Scientist: The target is a DUF4440 domain-containing protein from a Verrucomicrobiota bacterium, and the binder is a nanobody.
Target sequence: MNKTKILAVYLLLMGGNAIALTEEEAKARVIAQEKAWSDAVIHHDIAKVASLLADDFIGTDGRGFVTDKAAELKEAEPPAPDSTAPRLVREDLSDFTARIYADTAILNLANTAHFSSKGKETTIKYRRTTVWVHDSSGWRCVSFHASRVVEPPTD
Starting nanobody: QVQLQESGGGLVQSGGSLRLSCAASRNILSLKLTGWYRQAPGNQRELVASITSDGSTKYVDSVKGRFTISRDIAENTVYLQMNSLNPEDTAVYYCKGTELGRYFDRNYWGKGTQVTVSS

Backbone model:
């Protein structure tokens, strides 16, 4: 149990203000880490992605396939010159909900992913949950789960 | 990125055999699908044979019983054994690999190897 949790538990019993301040700082930090991960992938900063992910990271992408740290590092590589796959050009991350449990943070967020293919831009919407764990090195992502958002049909 | 290099093409008499090889720069088990395509002049590139990561194979009808796709996992190489060749098999043969990505699959193509079947 880290010292912040011990202090937060004590102050919660005595009025709770320190938990709110520490919790709000942790939420802001983890949201910033999530945004830094997205930015690092888009700008092909493999070293930054590696620093944000735990070595035992495991995730599930929006198609239901399992991913790990090695796969996420490959995702940050520049595309091959002759690639025909749509290229990720931007992620708009929004609608964050964060909960802190001692040294663990759970984020839920909306991700509008923008892709370019042959000069045409398309978007796909996802809902994402990420799990972050704090240790002496800071916050690292241990798990990721995404689902593709299905729009209701229109008549 | 995955690099694919074909070899084994050439000129062969009708009824003859060739074995094509496709060497991959990464572990072929990390590719969900590998396969062979061919393109004759004036035609679209068409599937010839494919093999999934779990070993399941598919063939286009015109080559069933004559061609066999296989692989050597230790050598990261996919093969196409082509028997009973006829002039209709004349084409550039391409190796293709498909890798899972977070959002979209990534497809890799070799540069191709010419197969010419004479009458």
Nothing here was measured: every structure, and every gain or loss in binding, is a computed prediction.

Scientist: The first step makes two changes in CDR3, the binder's third antigen-binding loop: L100F and D105T, numbered straight along the chain. What do the old residues do?

Colleague: Leu100 packs on the target's Phe65, and Asp105 forms a salt bridge with the target's Arg63. The pair ranks lower than the parent, which stays as it is. The variant has no reliable predicted placement, so its new contacts can't be read. Threonine carries no charge to offer Arg63, which may contribute, but the two changes can't be separated.

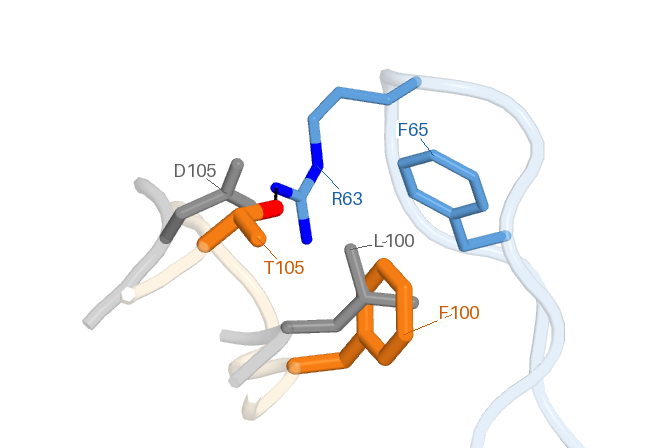
Close-up of L100F and D105T with the target's Arg63 and Phe65; the old side chains are gray, the new ones orange and the target's residues blue. Throughout, dashed lines are the polar contacts of just the one model drawn; only those that persist from model to model count as bonds in the text.

Scientist: Next, L100F comes with E99Q, again in CDR3. What is Glu99 doing?

Colleague: It makes a salt bridge with the target's Lys74, while Leu100 still sits on Phe65. This double change underperforms in silico by a wide margin, and the parent is kept. Again the model settles on no dependable pose. Glutamine is neutral, so losing the charge pairing with Lys74 is a possible reason.

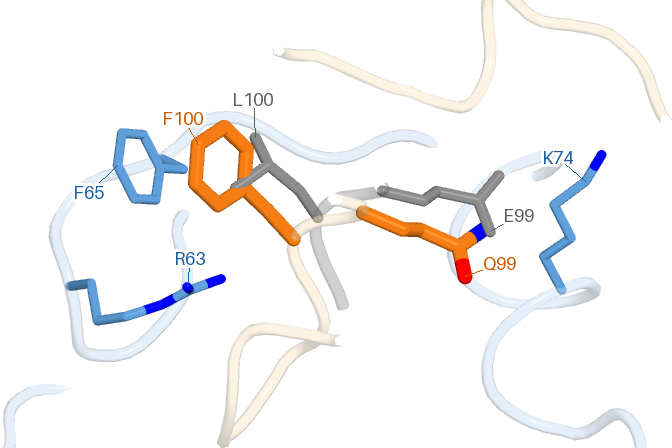
Close-up of L100F and E99Q with the target's Arg63, Phe65 and Lys74.

Scientist: Further along CDR3, F104I is paired with R106M. What is at stake there?

Colleague: Phe104 packs on the target's Pro86, Phe115 and Ile124, and Arg106 forms a salt bridge with its Glu75. The calculation strongly disfavors the pair, so neither change is carried forward. The variant's position is too uncertain to interpret. Isoleucine is greasy but has no aromatic ring, and methionine has no charge for Glu75; either loss could matter.

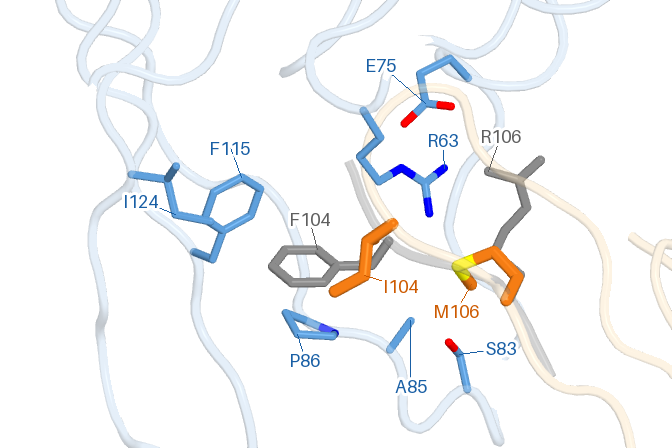
Close-up of F104I and R106M, the variant laid onto the earlier design's pose, with the target's Arg63, Glu75, Ser83, Ala85, Pro86, Phe115 and Ile124.

Scientist: The fourth step combines R26W, in CDR1, with Y103Q, in CDR3. What do those two residues touch?

Colleague: Arg26 pairs with the target's Glu77 but also lies close to Lys74, a like charge. Tyr103 is far busier: it packs on Leu88, Ala113, Phe115 and Tyr126 of the target and hydrogen-bonds to Glu91 and Asn111. The variant comes out far behind in the prediction, leaving the parent in place, and no trustworthy pose emerges. A likely factor is that glutamine, though polar, lacks the ring that fills this largely nonpolar patch.

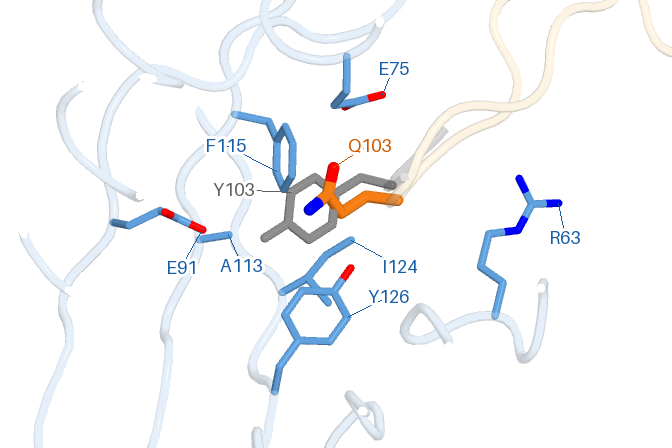
Close-up of Y103Q with the target's Arg63, Glu75, Glu91, Ala113, Phe115, Ile124 and Tyr126.

Scientist: The same two positions change again, now as R26Q and Y103D. How does that fare?

Colleague: The old contacts are those just described. This version also ranks lower, though the drop isn't described as a large one, and the parent stands. Its pose is unresolved too. Aspartate is small and charged, a poor substitute for a tyrosine ring among nonpolar side chains, and it would sit near the target's acidic Glu91. R26Q may contribute as well.

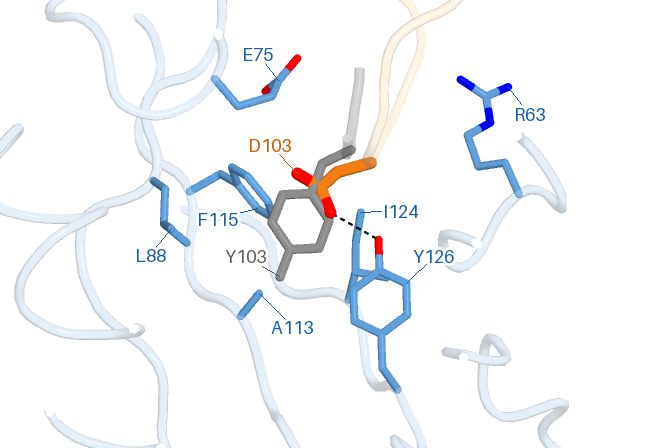
Close-up of Y103D with the target's Arg63, Glu75, Leu88, Ala113, Phe115, Ile124 and Tyr126.

Scientist: E99Q returns, this time with R106Y. Both old residues make salt bridges, don't they?

Colleague: Yes, Glu99 with the target's Lys74 and Arg106 with its Glu75. The calculation favors the new pair, which becomes the parent. Gln99 now packs on the target's Ala71, while Tyr106 packs on Lys74 and Glu75 and hydrogen-bonds to Glu75. In CDR1, Ile28 gains contact with Ala70, and Leu29 with Ile58 and Val66; Gln1 loses its contacts. Perhaps tyrosine suits this spot because it offers both a broad ring and a polar group, but the step doesn't split the credit.

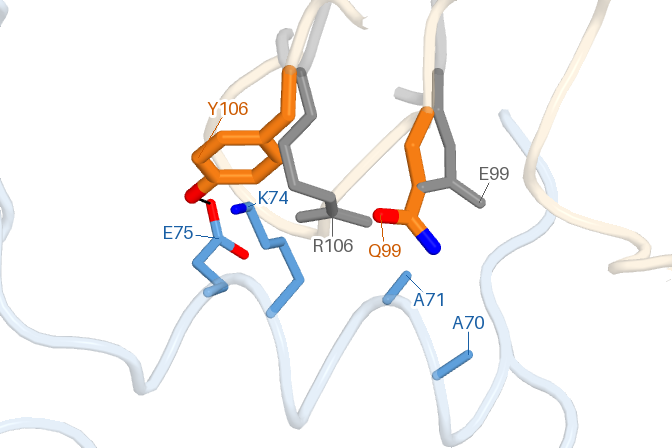
Close-up of R106Y and E99Q, the old binder laid onto the new pose, with the target's Ala70, Ala71, Lys74 and Glu75.

Scientist: From that parent, D105T is tried with Y106N. What could change?

Colleague: Asp105 holds its salt bridge to the target's Arg63, and Tyr106 has the contacts with Lys74 and Glu75 just gained. The double change ranks far lower, so the parent is unchanged. The model finds no firm placement for it. Asparagine keeps some polarity but loses the ring, a plausible cost, though D105T may share the blame.

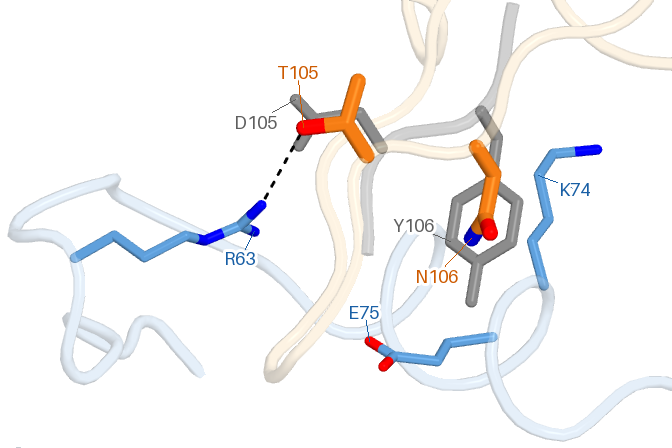
Close-up of Y106N and D105T with the target's Arg63, Lys74 and Glu75.

Scientist: Now L100F is made alone. Does it behave as it did in the earlier pairs?

Colleague: Leu100 still packs on the target's Phe65 beforehand. This time the change comes out ahead in the prediction and is carried forward. Phe100 keeps the Phe65 contact, and its backbone gains a hydrogen bond to Thr67; Ser30 now packs on Thr67 too. Ring against ring is a reasonable explanation. There is also a lesson about context: L100F with E99Q fell far behind the start, yet the same two changes with R106Y now sit ahead of it, which points to Tyr106 as an important partner.

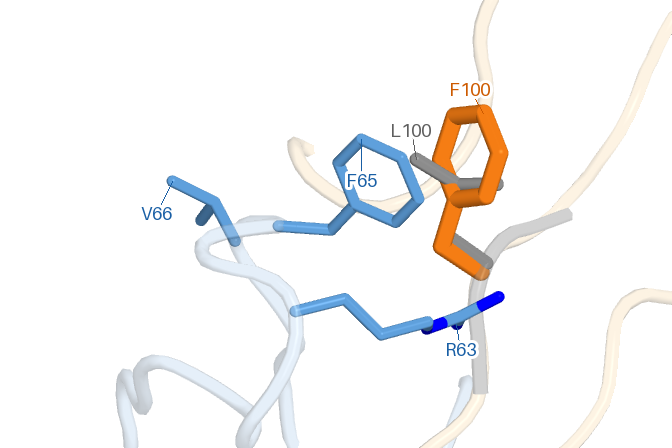
Close-up of L100F with the target's Arg63, Phe65 and Val66.

Scientist: Next come L29D in CDR1 and Y103K in CDR3. What do they replace?

Colleague: Leu29 packs on the target's Ile58 and Val66, with a backbone hydrogen bond to Asp68. Tyr103 keeps its nonpolar patch and its bonds to Glu91 and Asn111, plus a backbone bond to Glu75. The pair is heavily disfavored by the calculation, and the parent remains. No pose can be relied on. Both changes put a charge where a mostly nonpolar side chain had been packing, which probably hurts.

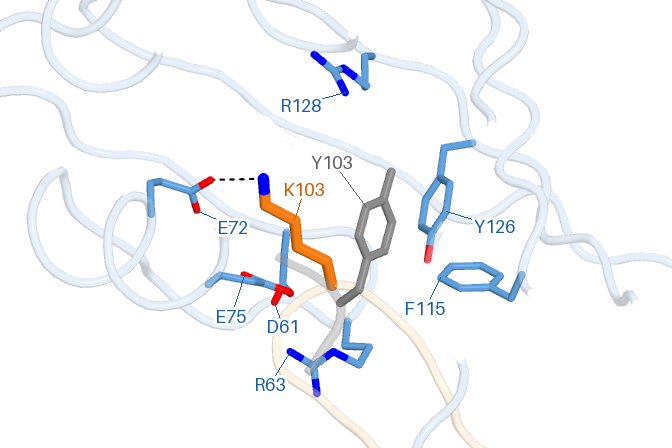
Close-up of Y103K with the target's Asp61, Arg63, Glu72, Glu75, Phe115, Tyr126 and Arg128.

Scientist: What about Y103I with F104W, which keeps both positions hydrophobic?

Colleague: Tyr103 has the contacts just listed, and Phe104 packs on the target's Glu75, Pro86, Arg87 and Phe115. In silico, the variant underperforms badly and is dropped, again without a clear pose. Isoleucine can't replace tyrosine's ring or its hydrogen bonds, and tryptophan is bulkier than phenylalanine. Which matters more is unknown.

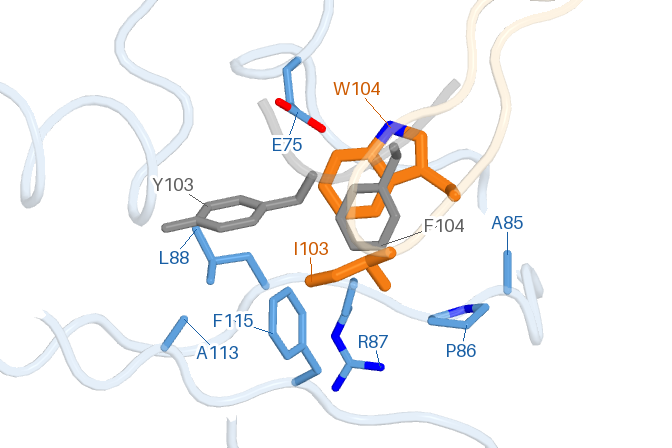
Close-up of Y103I and F104W, the variant laid onto the earlier design's pose, with the target's Glu75, Ala85, Pro86, Arg87, Leu88, Ala113 and Phe115.

Scientist: Then I28F, in CDR1, is joined by D105T. What do they start from?

Colleague: Ile28 packs on the target's Ala70, and Asp105 has its salt bridge with Arg63. The pair ranks higher and becomes the parent. Phe28 still packs on Ala70, whereas Thr105 has only a marginal contact with Arg63. The backbones of Tyr103 and Phe104 now hydrogen-bond to Arg63, which may make up for the lost charge pairing. Neither change can claim the gain alone.

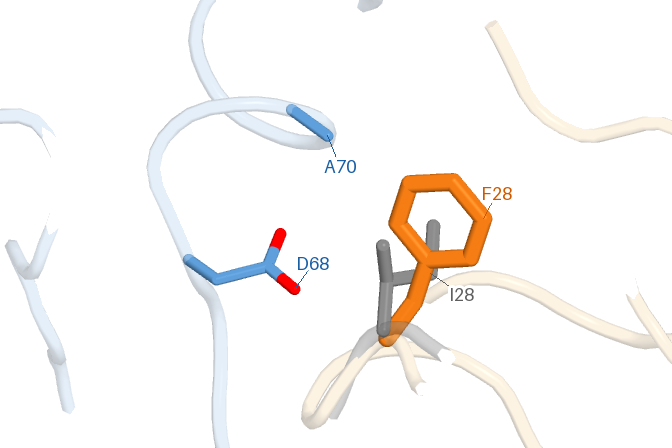
Close-up of I28F with the target's Asp68 and Ala70.

Scientist: F100I is tested by itself next. Is any greasy side chain good enough at 100?

Colleague: Phe100 packs on the target's Phe65, with its backbone bonded to Thr67. Isoleucine comes out behind in the prediction, so phenylalanine stays. Both of those contacts survive, but Ser30 loses its packing on Thr67 and Asp68, and Phe104 its backbone bond to Arg63. The missing aromatic ring is the simplest explanation.

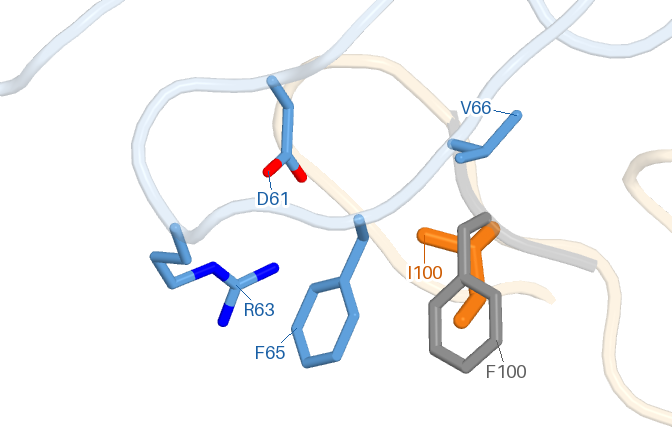
Close-up of F100I with the target's Asp61, Arg63, Phe65 and Val66.

Scientist: T34V, in CDR1, is another single change. Does Thr34 reach the target?

Colleague: No, it has no steady contact there. Even so, the calculation favors valine, and it joins the parent. Val34 doesn't touch the target either, so any effect must be indirect. Lys32 now packs on the target's Val66 and forms a salt bridge with Asp68, and Arg102 gains a backbone bond to Glu72, while Phe28 and Leu29 lose contacts. The contacts don't show why valine causes this.

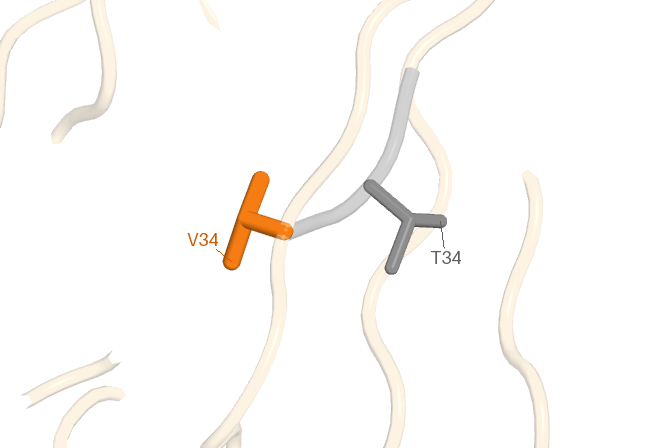
Close-up of T34V, with no target residue near enough to be drawn.

Scientist: F100L puts the original leucine back at 100. What happens in this newer background?

Colleague: Phe100 again has Phe65 and the backbone bond to Thr67. Leucine ranks far lower, and the parent is retained. It still packs on Phe65, but the Thr67 bond goes, as do Ser30's hydrogen bond to Asp68 and Lys32's contacts with Val66 and Asp68. As with isoleucine, the ring is what's missing.

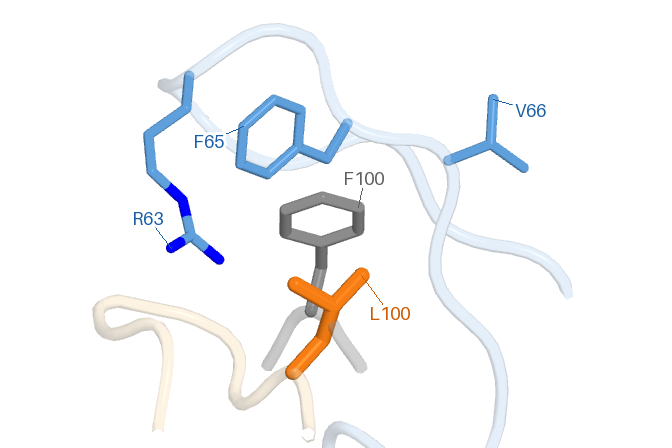
Close-up of F100L with the target's Arg63, Phe65 and Val66.

Scientist: L29S in CDR1 is then paired with D54E in CDR2. Do these residues matter at the interface?

Colleague: Hardly: Leu29 now only grazes the target's Asp68, and Asp54 has no steady contact. The prediction puts the variant level with the parent, which is kept. Ser29 and Glu54 leave that picture unchanged, which fits two positions at the margin.

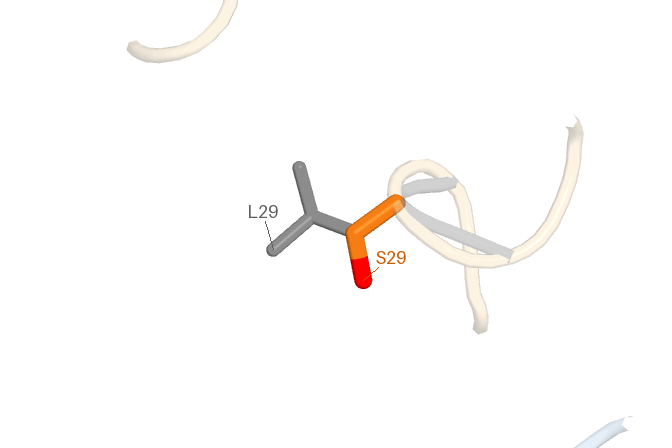
Close-up of L29S, with no target residue near enough to be drawn.

Scientist: Next, S30A accompanies F100L. What does Ser30 contribute?

Colleague: It hydrogen-bonds to the target's Asp68, beside Phe100's contacts with Phe65 and Thr67. The pair underperforms in silico by a large margin and is set aside. Ala30 can't make that side-chain bond and only brushes Ala70; Leu100 keeps Phe65 but not Thr67. Since F100L alone already falls far behind, the cost of S30A can't be read.

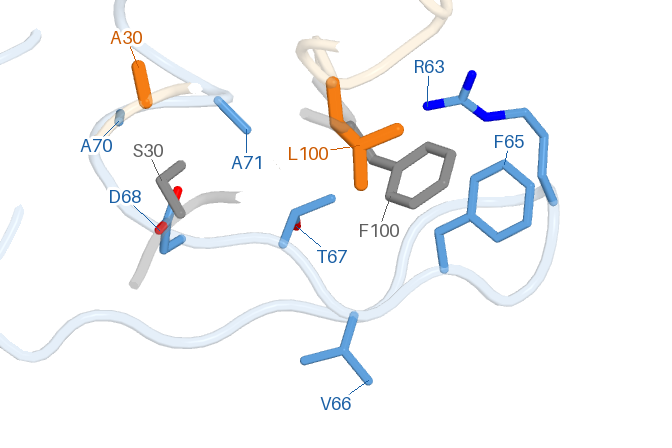
Close-up of F100L and S30A with the target's Arg63, Phe65, Val66, Thr67, Asp68, Ala70 and Ala71.

Scientist: S30I with F104L revisits two positions. What does Phe104 hold by now?

Colleague: It packs on the target's Glu75, Pro86, Arg87 and Phe115, with backbone bonds to Arg63 and Glu75; Ser30 still bonds to Asp68. The variant is strongly disfavored by the calculation, and the parent stands. Leu104 keeps the backbone bonds, Pro86 and Phe115, but no longer packs on Glu75 or Arg87. Ile30 loses the Asp68 bond. A smaller, ringless side chain at 104 is one likely cause, the lost polar group at 30 another.

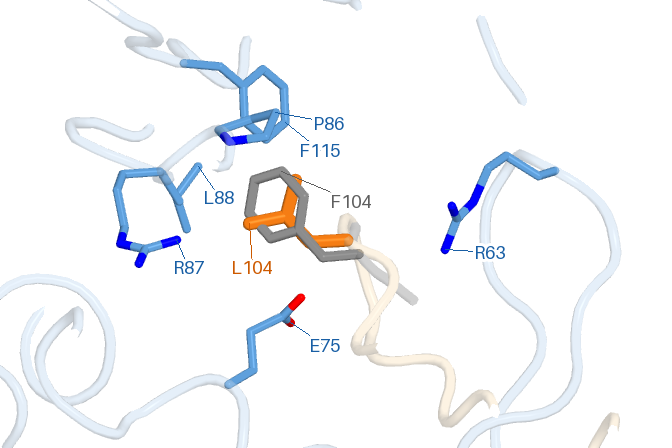
Close-up of F104L with the target's Arg63, Glu75, Pro86, Arg87, Leu88 and Phe115.

Scientist: And L29R together with F100I?

Colleague: Leu29 barely meets the target's Asp68, and Phe100 has its usual contacts. The pair ranks lower, so the parent is unchanged. Arg29 gets no closer to Asp68, despite its opposite charge. Ile100 keeps Phe65 and Thr67, but Lys32 loses Val66, and Arg102 its backbone bond to Glu72. F100I also fell behind alone, so the missing ring probably contributes.

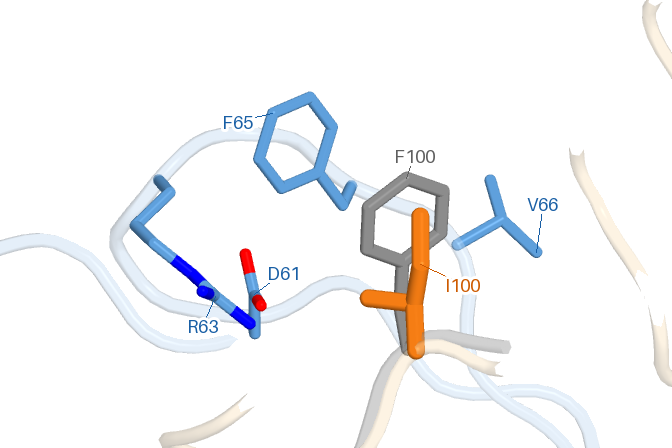
Close-up of F100I with the target's Asp61, Arg63, Phe65 and Val66.

Scientist: Which design stands best overall?

Colleague: The parent that T34V produced. It carries I28F, T34V, E99Q, L100F, D105T and R106Y, and it ranks far higher than the starting nanobody.
Best design: QVQLQESGGGLVQSGGSLRLSCAASRNFLSLKLVGWYRQAPGNQRELVASITSDGSTKYVDSVKGRFTISRDIAENTVYLQMNSLNPEDTAVYYCKGTQFGRYFTYNYWGKGTQVTVSS

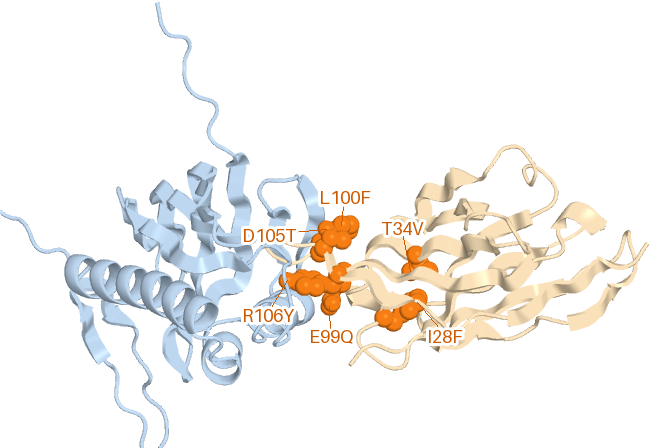
The whole final complex, with the target pale blue, the binder pale orange and the side chains that differ from the start shown as orange spheres.

Scientist: So what does this target want from a binder?

Colleague: The predictions favor an aromatic CDR3. Tyr103 suits the patch formed by the target's Leu88, Ala113, Phe115 and Tyr126, with Glu91 and Asn111 in hydrogen-bonding reach; glutamine, aspartate, lysine and isoleucine all fall behind there, though always alongside another change. Phe104 belongs against Pro86 and Phe115, where isoleucine, leucine and tryptophan fare badly, also in pairs. At 100, phenylalanine beats leucine and isoleucine in single changes, but its benefit appears only once Tyr106 is present. Tyr106 itself fits beside Lys74 and Glu75.

Charge matters at the edges. Arg102, never varied, pairs with the target's Glu72 and Glu91, and Lys32 with its Asp68, so basic side chains look sensible there. A small polar residue at 30 can bond to Asp68, though its value isn't isolated. Position 105 seems to tolerate losing its charge in the right background, and valine at 34 helps without touching the target. What to avoid is trading the CDR3 rings for small, charged or purely aliphatic side chains, or judging a change outside its context.